The target was a DUF1330 domain-containing protein from Pseudooceanicola, and the sequence used may represent a single domain of it. The binding site was a largely helical surface bordered by strand residues, and the binder was a nanobody (VHH) of 117 residues.

Target sequence: MSQDIIERLVETHGEDGAVPSRGDWATILDMPGNEPIFILNLLAFEPQTGQASFGQYLHGVAPAIAAAGGEQVFFGPAGLSYGTGGDTRWDAAMLMKYPSPQALANMWLDPDFIEAHQSRGDGLAKSLVLVIPAEQARI

Starting nanobody sequence: EVQLVESGGGLVQTGGSLRLSCTASGSLSSFFYLGWYRQVPGTQYELVAGISSGGGTNYEDSVKGRFTISRDNAKNTLYLQMNSLKPEDTGMYYCAGISFGRLKRSWGQGTQVTVSS

Here is the predicted structure of the unmutated complex.
């Protein structure tokens, strides 16, 4: 796996938990390179303005996602959330599909993505991202 | 498909008011986010004001207190009330949105706002 792209990703975005760490990128790029991957986002918005702020982010990043071959599988409000482990409030879920781990990494180095992504967290009270290899998700 | 059509632009003196309207051919409730954007020719589009499906709003700093975004779901119409207009507010104003279920921008054709001194 190319250490040069991982170093560029870390230099560009940092490793502060809102973005993948160096080790997380290594894990992503070790996934099968000729298979799609899924990115599941769980989102909780800041009160009153958070959803609008996140909508502004989506509007800004949508062209970079499309250029990377990204597809939205679904995006919808959570009608109910429940679970264990404490804070179970989630307001929406968004599932994205990318054609390969490399396509995802290249998107994160796209200047339009870099600019738009800086505001992704502005409207989020919390978020969680799961990266899922398509060979194990079969949908 | 939902089409967006803007109206209400025009020429107004500094300090004046305008109300922009954006009428949708379908339901506004299908949008996760709707907003007003503006562009001076040769520049990037910039957000002026946005409103979420839940009613929360955001505004560009330079328009806070002067502009108010609102919507009327029964009329499928989004509004921008623009008060205390300044020459810097001059530009082409667009209604735009992101729908649930599709990560693709919807844009109107634009309405010109010109603020003279």
């Amino acid at each position: 796996m190319s250490q040069d792209i991982i170093e560029r990703l870390v230099e560009t975005h940092g490793e502060d938990g809102a973005v993948p760490s160096r080790g997380d990128w290594a894990t992503i790029l070790d996934m099968p390179g000729n298979e799609p991957i899924f990115i599941l986002n769980l989102l909780a918005f800041e009160p009153q303005t958070g959803q609008a702020s996140f909508g502004q982010y989506l509007h800004g990043v949508a062209p970079a996602i499309a250029a990377a071959g990204g597809e939205q599988v679904f995006f919808g409000p959570a009608g109910l959330s429940y679970g264990t482990g404490g804070d179970t409030r989630w307001d929406a879920a968004m599932l994205m599909k990318y054609p390969s781990p490399q396509a995802l990494a290249n998107m994160w180095l796209d200047p339009d993505f870099i600019e738009a992504h800086q505001s992704r967290g502005d409207g989020l009270a919390k978020s969680l991202v799961l990266v899922i290899p398509a060979e194990q998700a079969r949908i | 498909e939902v089409q967006l059509v803007e109206s209400g632009g025009g020429l107004v003196q500094t300090g004046g008011s305008l109300r922009l309207s954006c009428t949708a051919s379908g339901s506004l409730s299908s949008f996760f986010y709707l907003g007003w954007y503006r562009q001076v020719p040769g520049t990037q589009y910039e957000l002026v004001a946005g409103i979420s499906s839940g009613g929360g709003t955001n505004y560009e700093d330079s328009v806070k207190g002067r502009f108010t975004i609102s919507r009327d779901n029964a009329k499928n119409t989004l509004y921008l009330q623009m008060n205390s207009l300044k020459p810097e507010d001059t530009g082409m104003y667009y209604c735009a949105g992101i729908s649930f279920g599709r990560l693709k921008r919807s844009w109107g054709q634009g309405t010109q706002v010109t603020v003279s001194s």

All structures and binding effects described here were computed, not measured. Residues are numbered sequentially along each chain, without an antibody numbering scheme.

In the starting model, CDR1 and CDR2 of the binder met the helical stretch of the target from Q51 to L58. CDR3 reached target A62, P63 and I65 and the strand residues Q72, F75 and M96. Both CDR3 and framework side chains gathered around target H59. Each mutant was compared with the parent sequence, meaning the best design at that point.

The mutation F100->M altered a CDR3 residue whose ring lay against target F75, G76 and P77. Predicted affinity for the target improved, and the mutant became the parent sequence. M100 gave up that packing, and the backbones of binder M100 and G101 formed hydrogen bonds to target Q72. Binder G101 lost its backbone bond to target F75, while binder F32 lost its contact with target F45 and its bond to Q51. The flexible methionine may have let the loop settle toward Q72, offsetting these losses.

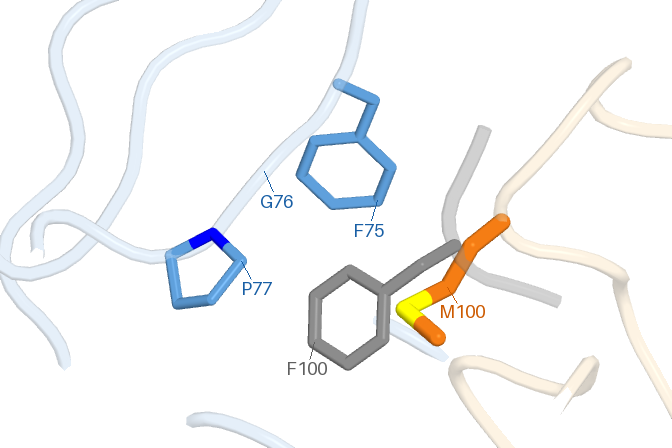
F100->M is shown with the old side chain in gray, the new one in orange, and target F75, G76 and P77 in blue. Here and below, any dashes link polar atoms that lie close in one sampled model; a bond that most other predictions lack is treated as absent in the text.

R105->Y replaced a CDR3 arginine that touched target H59 and P63 and hydrogen-bonded to the H59 backbone. The mutant was expected to bind less avidly than the parent sequence and was set aside. Y105 contacted target H59 and A62 and bonded to the L58 backbone. Although CDR1 and CDR2 gained contacts, binder A96 lost its packing with target H59, M100 its bond to target Q72, and L103 its packing with target L58. The rigid ring probably unsettled the rest of CDR3.

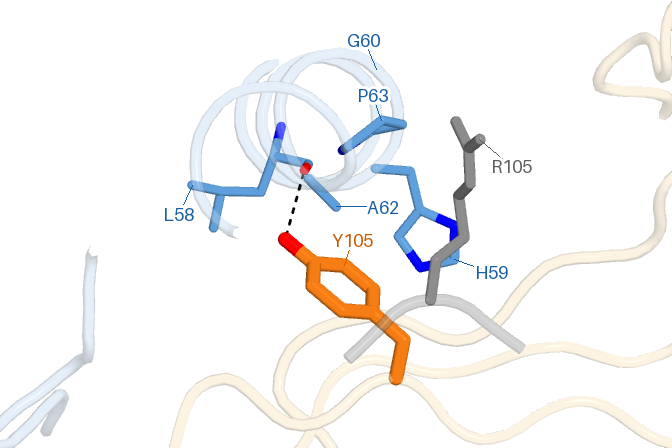
R105->Y is shown with target L58, H59, G60, A62 and P63.

In CDR1, Y33->V removed a ring that rested on target A52, G55 and Q56. With valine installed, the nanobody was predicted to be a far inferior binder, so Y33 stayed. The complex could not be modelled with confidence. A short, branched side chain presumably could not cover the flat patch of helix at target G55.

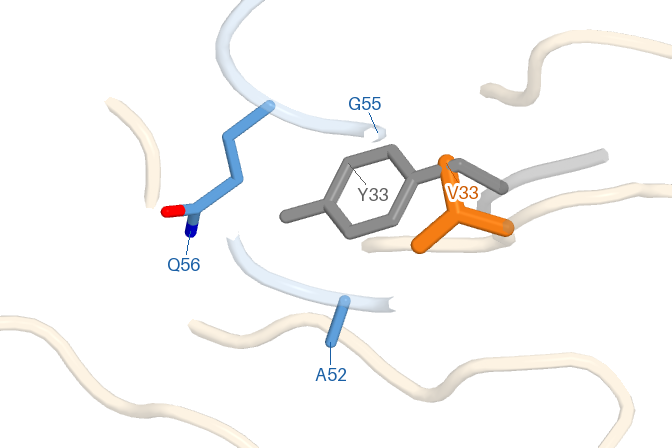
Y33->V is shown beside target A52, G55 and Q56.

Y33->W put a larger ring in place of the same tyrosine over target A52, G55 and Q56. Computed affinity improved, and W33 joined M100 in the parent sequence. The tryptophan kept those contacts, extended to target H59 and hydrogen-bonded to the backbone of target A52. The backbone of binder S106 also gained a bond to H59. The indole likely suited this helix by offering both a broad face and a hydrogen-bond donor.

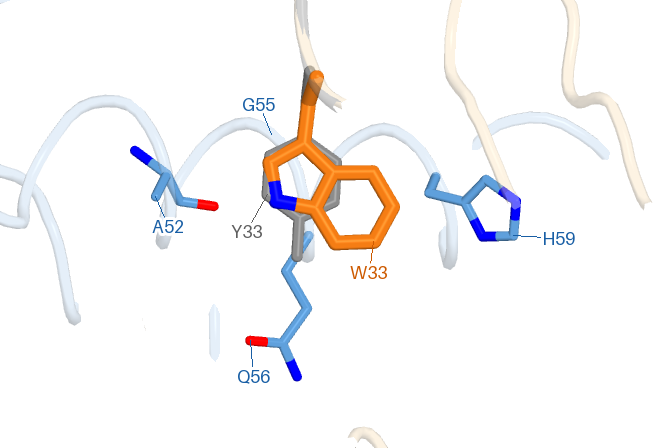
Y33->W is shown with target A52, G55, Q56 and H59.

F32->Y added a hydroxyl to the neighboring CDR1 ring, which contacted target Q51, F54, G55, L58 and F75. The mutant was predicted to bind about as well as the parent sequence, and F32 was retained. Y32 bonded to the target Q51 backbone and still lay against G55, L58 and F75, but no longer F54. Binder Y37 lost contact with target H59, and binder S52 and M100 lost their bonds to target Q51 and Q72, respectively. The gain and the losses appeared to cancel.

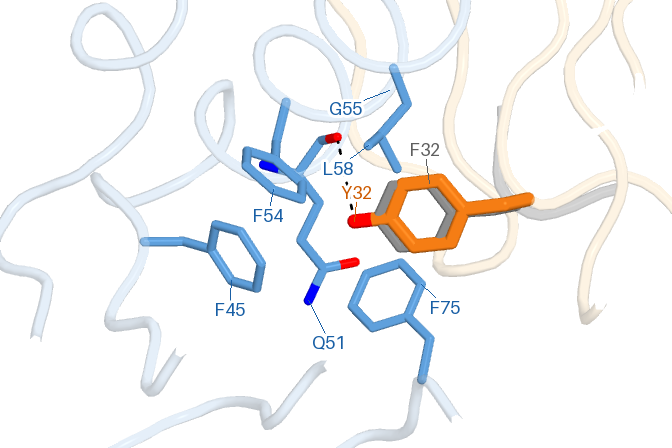
F32->Y is shown among target F45, Q51, F54, G55, L58 and F75.

R105->K shortened the basic residue that lay along target H59 and P63 and bonded to the H59 backbone. With lysine in place, the nanobody was modelled as a roughly equivalent binder, and the mutation was not adopted. K105 preserved the packing without the hydrogen bond, suggesting that this bond contributed little.

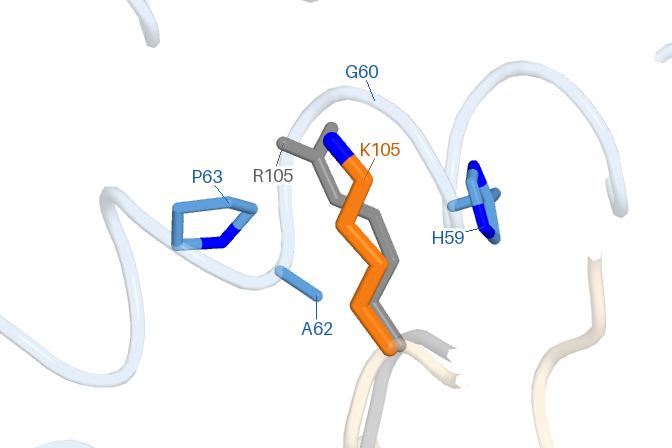
R105->K is shown with target H59, G60, A62 and P63.

W33->I substituted an aliphatic side chain for the indole that spanned target A52, G55, Q56 and H59. Predicted affinity worsened sharply, and the parent sequence kept W33. No reliable binding arrangement emerged. Together with the valine result, this implied that hydrophobicity alone was insufficient at position 33 and that the reach of an aromatic ring mattered.

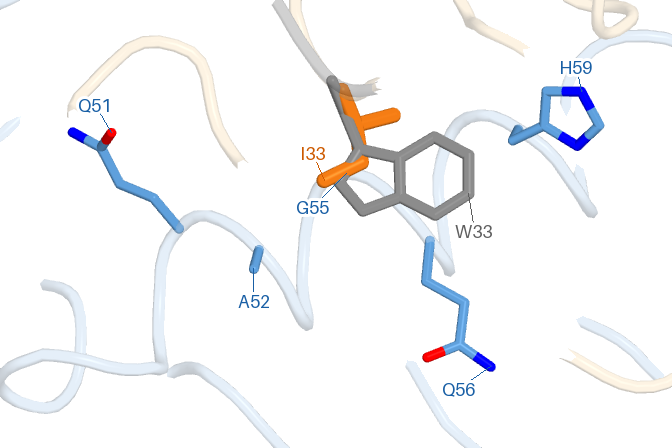
W33->I is overlaid on the parent pose, with target Q51, A52, G55, Q56 and H59.

In CDR2, S53->D changed a serine that only grazed target Q51. The mutant was expected to bind much as the parent sequence did and was not carried forward. D53 formed a hydrogen bond to Q51 while binder S52 lost its own, so one polar contact seemed simply to replace another.

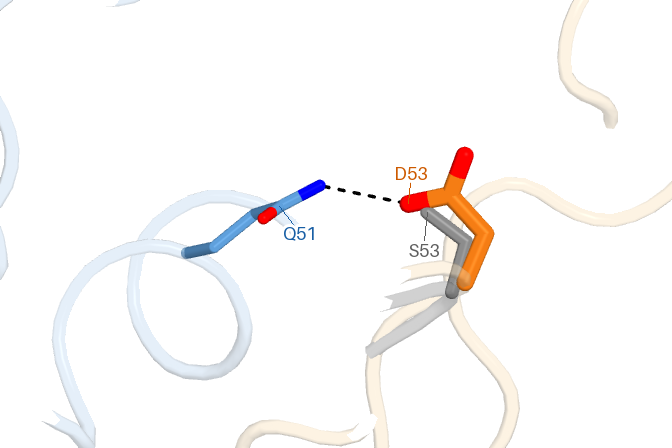
S53->D is shown next to target Q51.

L103->R introduced a charge at a CDR3 position nestled among target L58, I65, Q72 and M96. With arginine installed, the design was predicted to be a much poorer binder, and L103 remained. Its placement on the target was too uncertain to assign contacts. This mostly nonpolar pocket probably could not compensate for stripping water from a long, charged side chain.

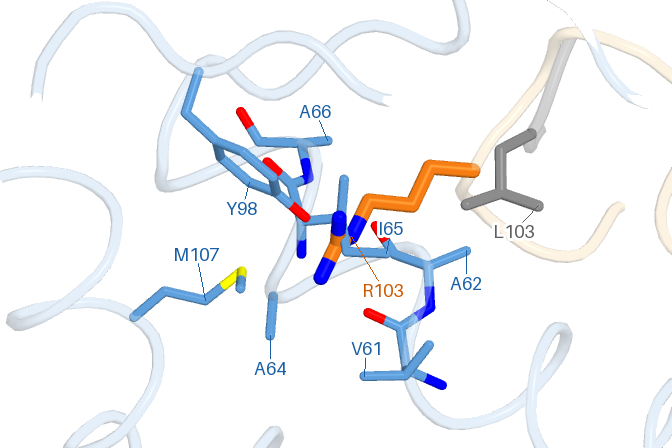
L103->R is overlaid on the parent pose, with target V61, A62, A64, I65, A66, Y98 and M107.

L103->F exchanged the same leucine, in contact with target L58, I65, Q72 and M96, for an aromatic residue. Modelled affinity was essentially maintained, leaving the parent sequence unchanged. F103 touched target L58, Q72 and M96 and traded I65 for M94. The pocket apparently accepted a larger hydrophobic group without rewarding it.

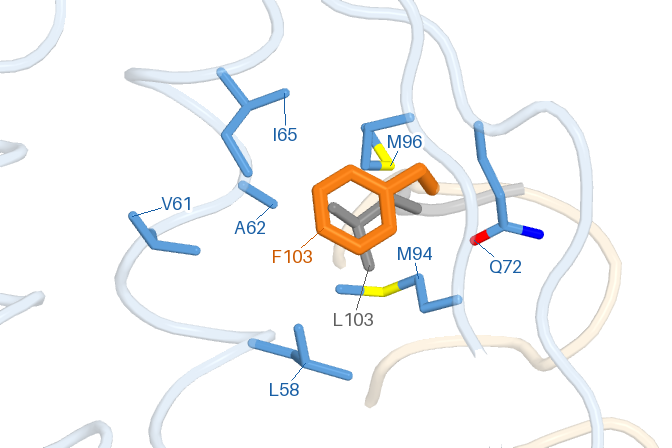
L103->F is shown with target L58, V61, A62, I65, Q72, M94 and M96.

G97->N added a side chain to a CDR3 glycine in marginal contact with target H59. The mutant was computed to bind far less avidly than the parent sequence and was discarded. It yielded no dependable model of the complex, so contacts could not explain the result. Asparagine may have crowded the space around H59 or disturbed a loop shape that required glycine.

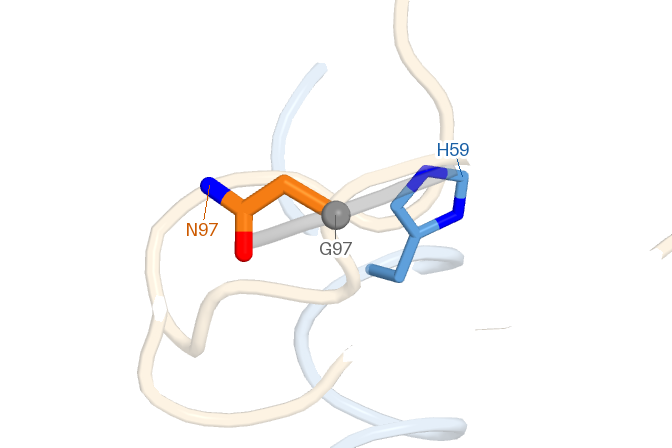
G97->N is overlaid on the parent pose beside target H59.

L103->I moved the branch point of the side chain lying against target L58, I65, Q72 and M96. With isoleucine there, the nanobody was predicted to be a comparable binder, and leucine was kept. I103 contacted target A62, Q72 and M96 and bonded to Q72 through its backbone, but no longer packed against L58 or I65. Nonpolar character seemed to matter more here than exact shape.

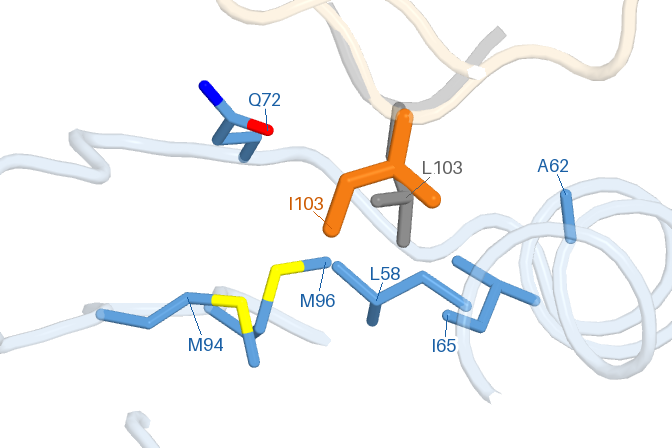
L103->I is shown with target L58, A62, I65, Q72, M94 and M96.

G50->F placed a ring at a CDR2 glycine that lightly brushed target A52. Predicted affinity fell steeply, and G50 was retained. The mutant could not be positioned on the target with any certainty. One plausible cause was that the added bulk held the helix away from the nanobody surface.

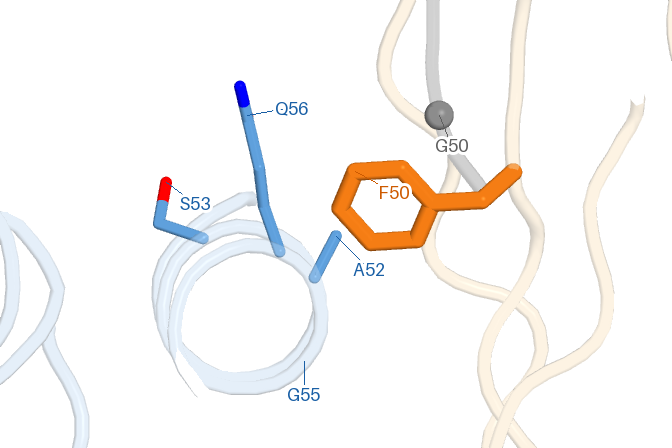
G50->F is shown with target A52, S53, G55 and Q56.

L103->Q put a neutral amide in place of the leucine adjoining target L58, I65, Q72 and M96. The mutant was expected to bind much more weakly than the parent sequence and was dropped. No trustworthy bound structure was obtained. Because glutamine is uncharged and near leucine in size, polarity was the likeliest liability it shared with arginine at this position.

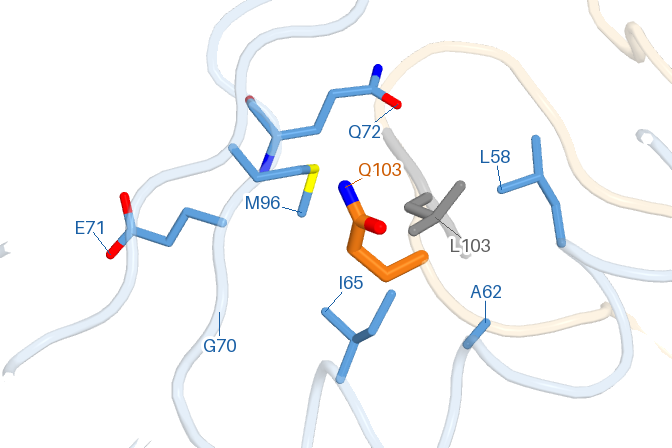
L103->Q is overlaid on the parent pose, with target L58, A62, I65, G70, E71, Q72 and M96.

R105->E reversed the charge of the residue that contacted target H59 and P63 and bonded to the H59 backbone. With glutamate installed, the nanobody was predicted to be a superior binder, and E105 entered the parent sequence. It lacked the hydrogen bond but lay against target A62 as well as H59 and P63. Since lysine had made little difference and tyrosine had been unfavorable, a shorter flexible chain or a negative charge may have fitted better. No salt bridge was identified, so the role of charge remained uncertain.

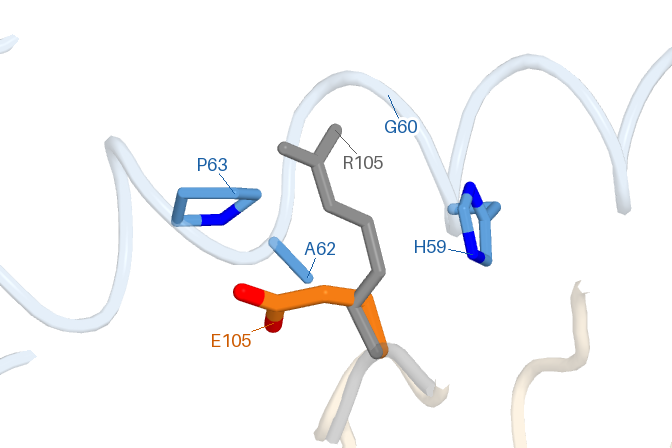
R105->E is shown with target H59, G60, A62 and P63.

G101->V enlarged a CDR3 glycine that now made only faint contact with target Q72. Computed affinity stayed about the same, and the mutation was not taken up. The V101 backbone hydrogen-bonded to Q72, but its side chain gained no packing, which suggested that it was tolerated because it lay clear of the target.

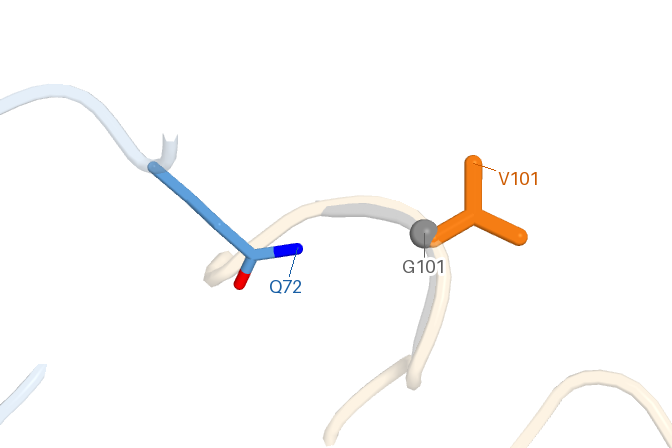
G101->V is shown next to target Q72.

The best design overall was Y33->W/F100->M/R105->E. It was predicted to bind far better than the starting nanobody, although its interface was modelled with only moderate confidence.

Final nanobody sequence: EVQLVESGGGLVQTGGSLRLSCTASGSLSSFFWLGWYRQVPGTQYELVAGISSGGGTNYEDSVKGRFTISRDNAKNTLYLQMNSLKPEDTGMYYCAGISMGRLKESWGQGTQVTVSS

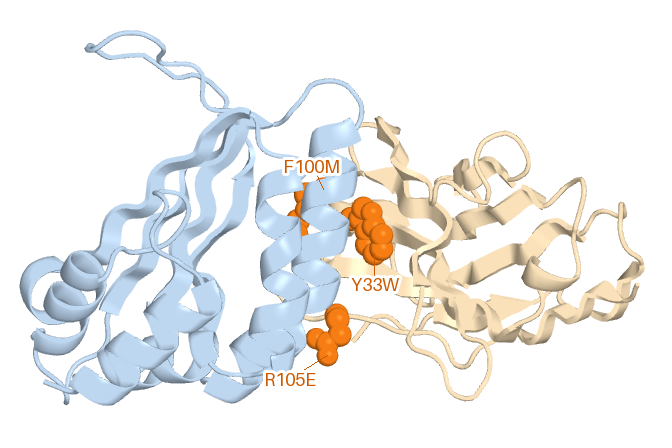
The final complex is shown with the target in pale blue, the binder in pale orange, and the side chains from Y33->W/F100->M/R105->E as orange spheres.

Taken together, the predictions favored a binder that covered the target helix from Q51 to H59 with aromatic CDR1 residues. Tryptophan was preferred at binder position 33, and either phenylalanine or tyrosine served at 32. Position 103 needed a hydrophobic side chain, whether leucine, isoleucine or phenylalanine, for the pocket around target L58, I65 and M96. Glutamate was the best residue tried at binder position 105, beside target H59, A62 and P63. Methionine was preferred to phenylalanine at 100, where the CDR3 backbone bonded to target Q72. Binder S52 and N58 supplied hydrogen bonds to target Q51 and Q56, and binder A96, I98 and W107 flanked target H59, though none of these was varied.

The predictions strongly disfavored valine or isoleucine at binder position 33, polar or charged residues at 103, and the larger residues tried at G50 and G97, which were best left as glycine. Tyrosine at 105 carried a smaller penalty. New hydrogen bonds from positions 32 and 53 brought no predicted benefit when they came at the expense of existing contacts.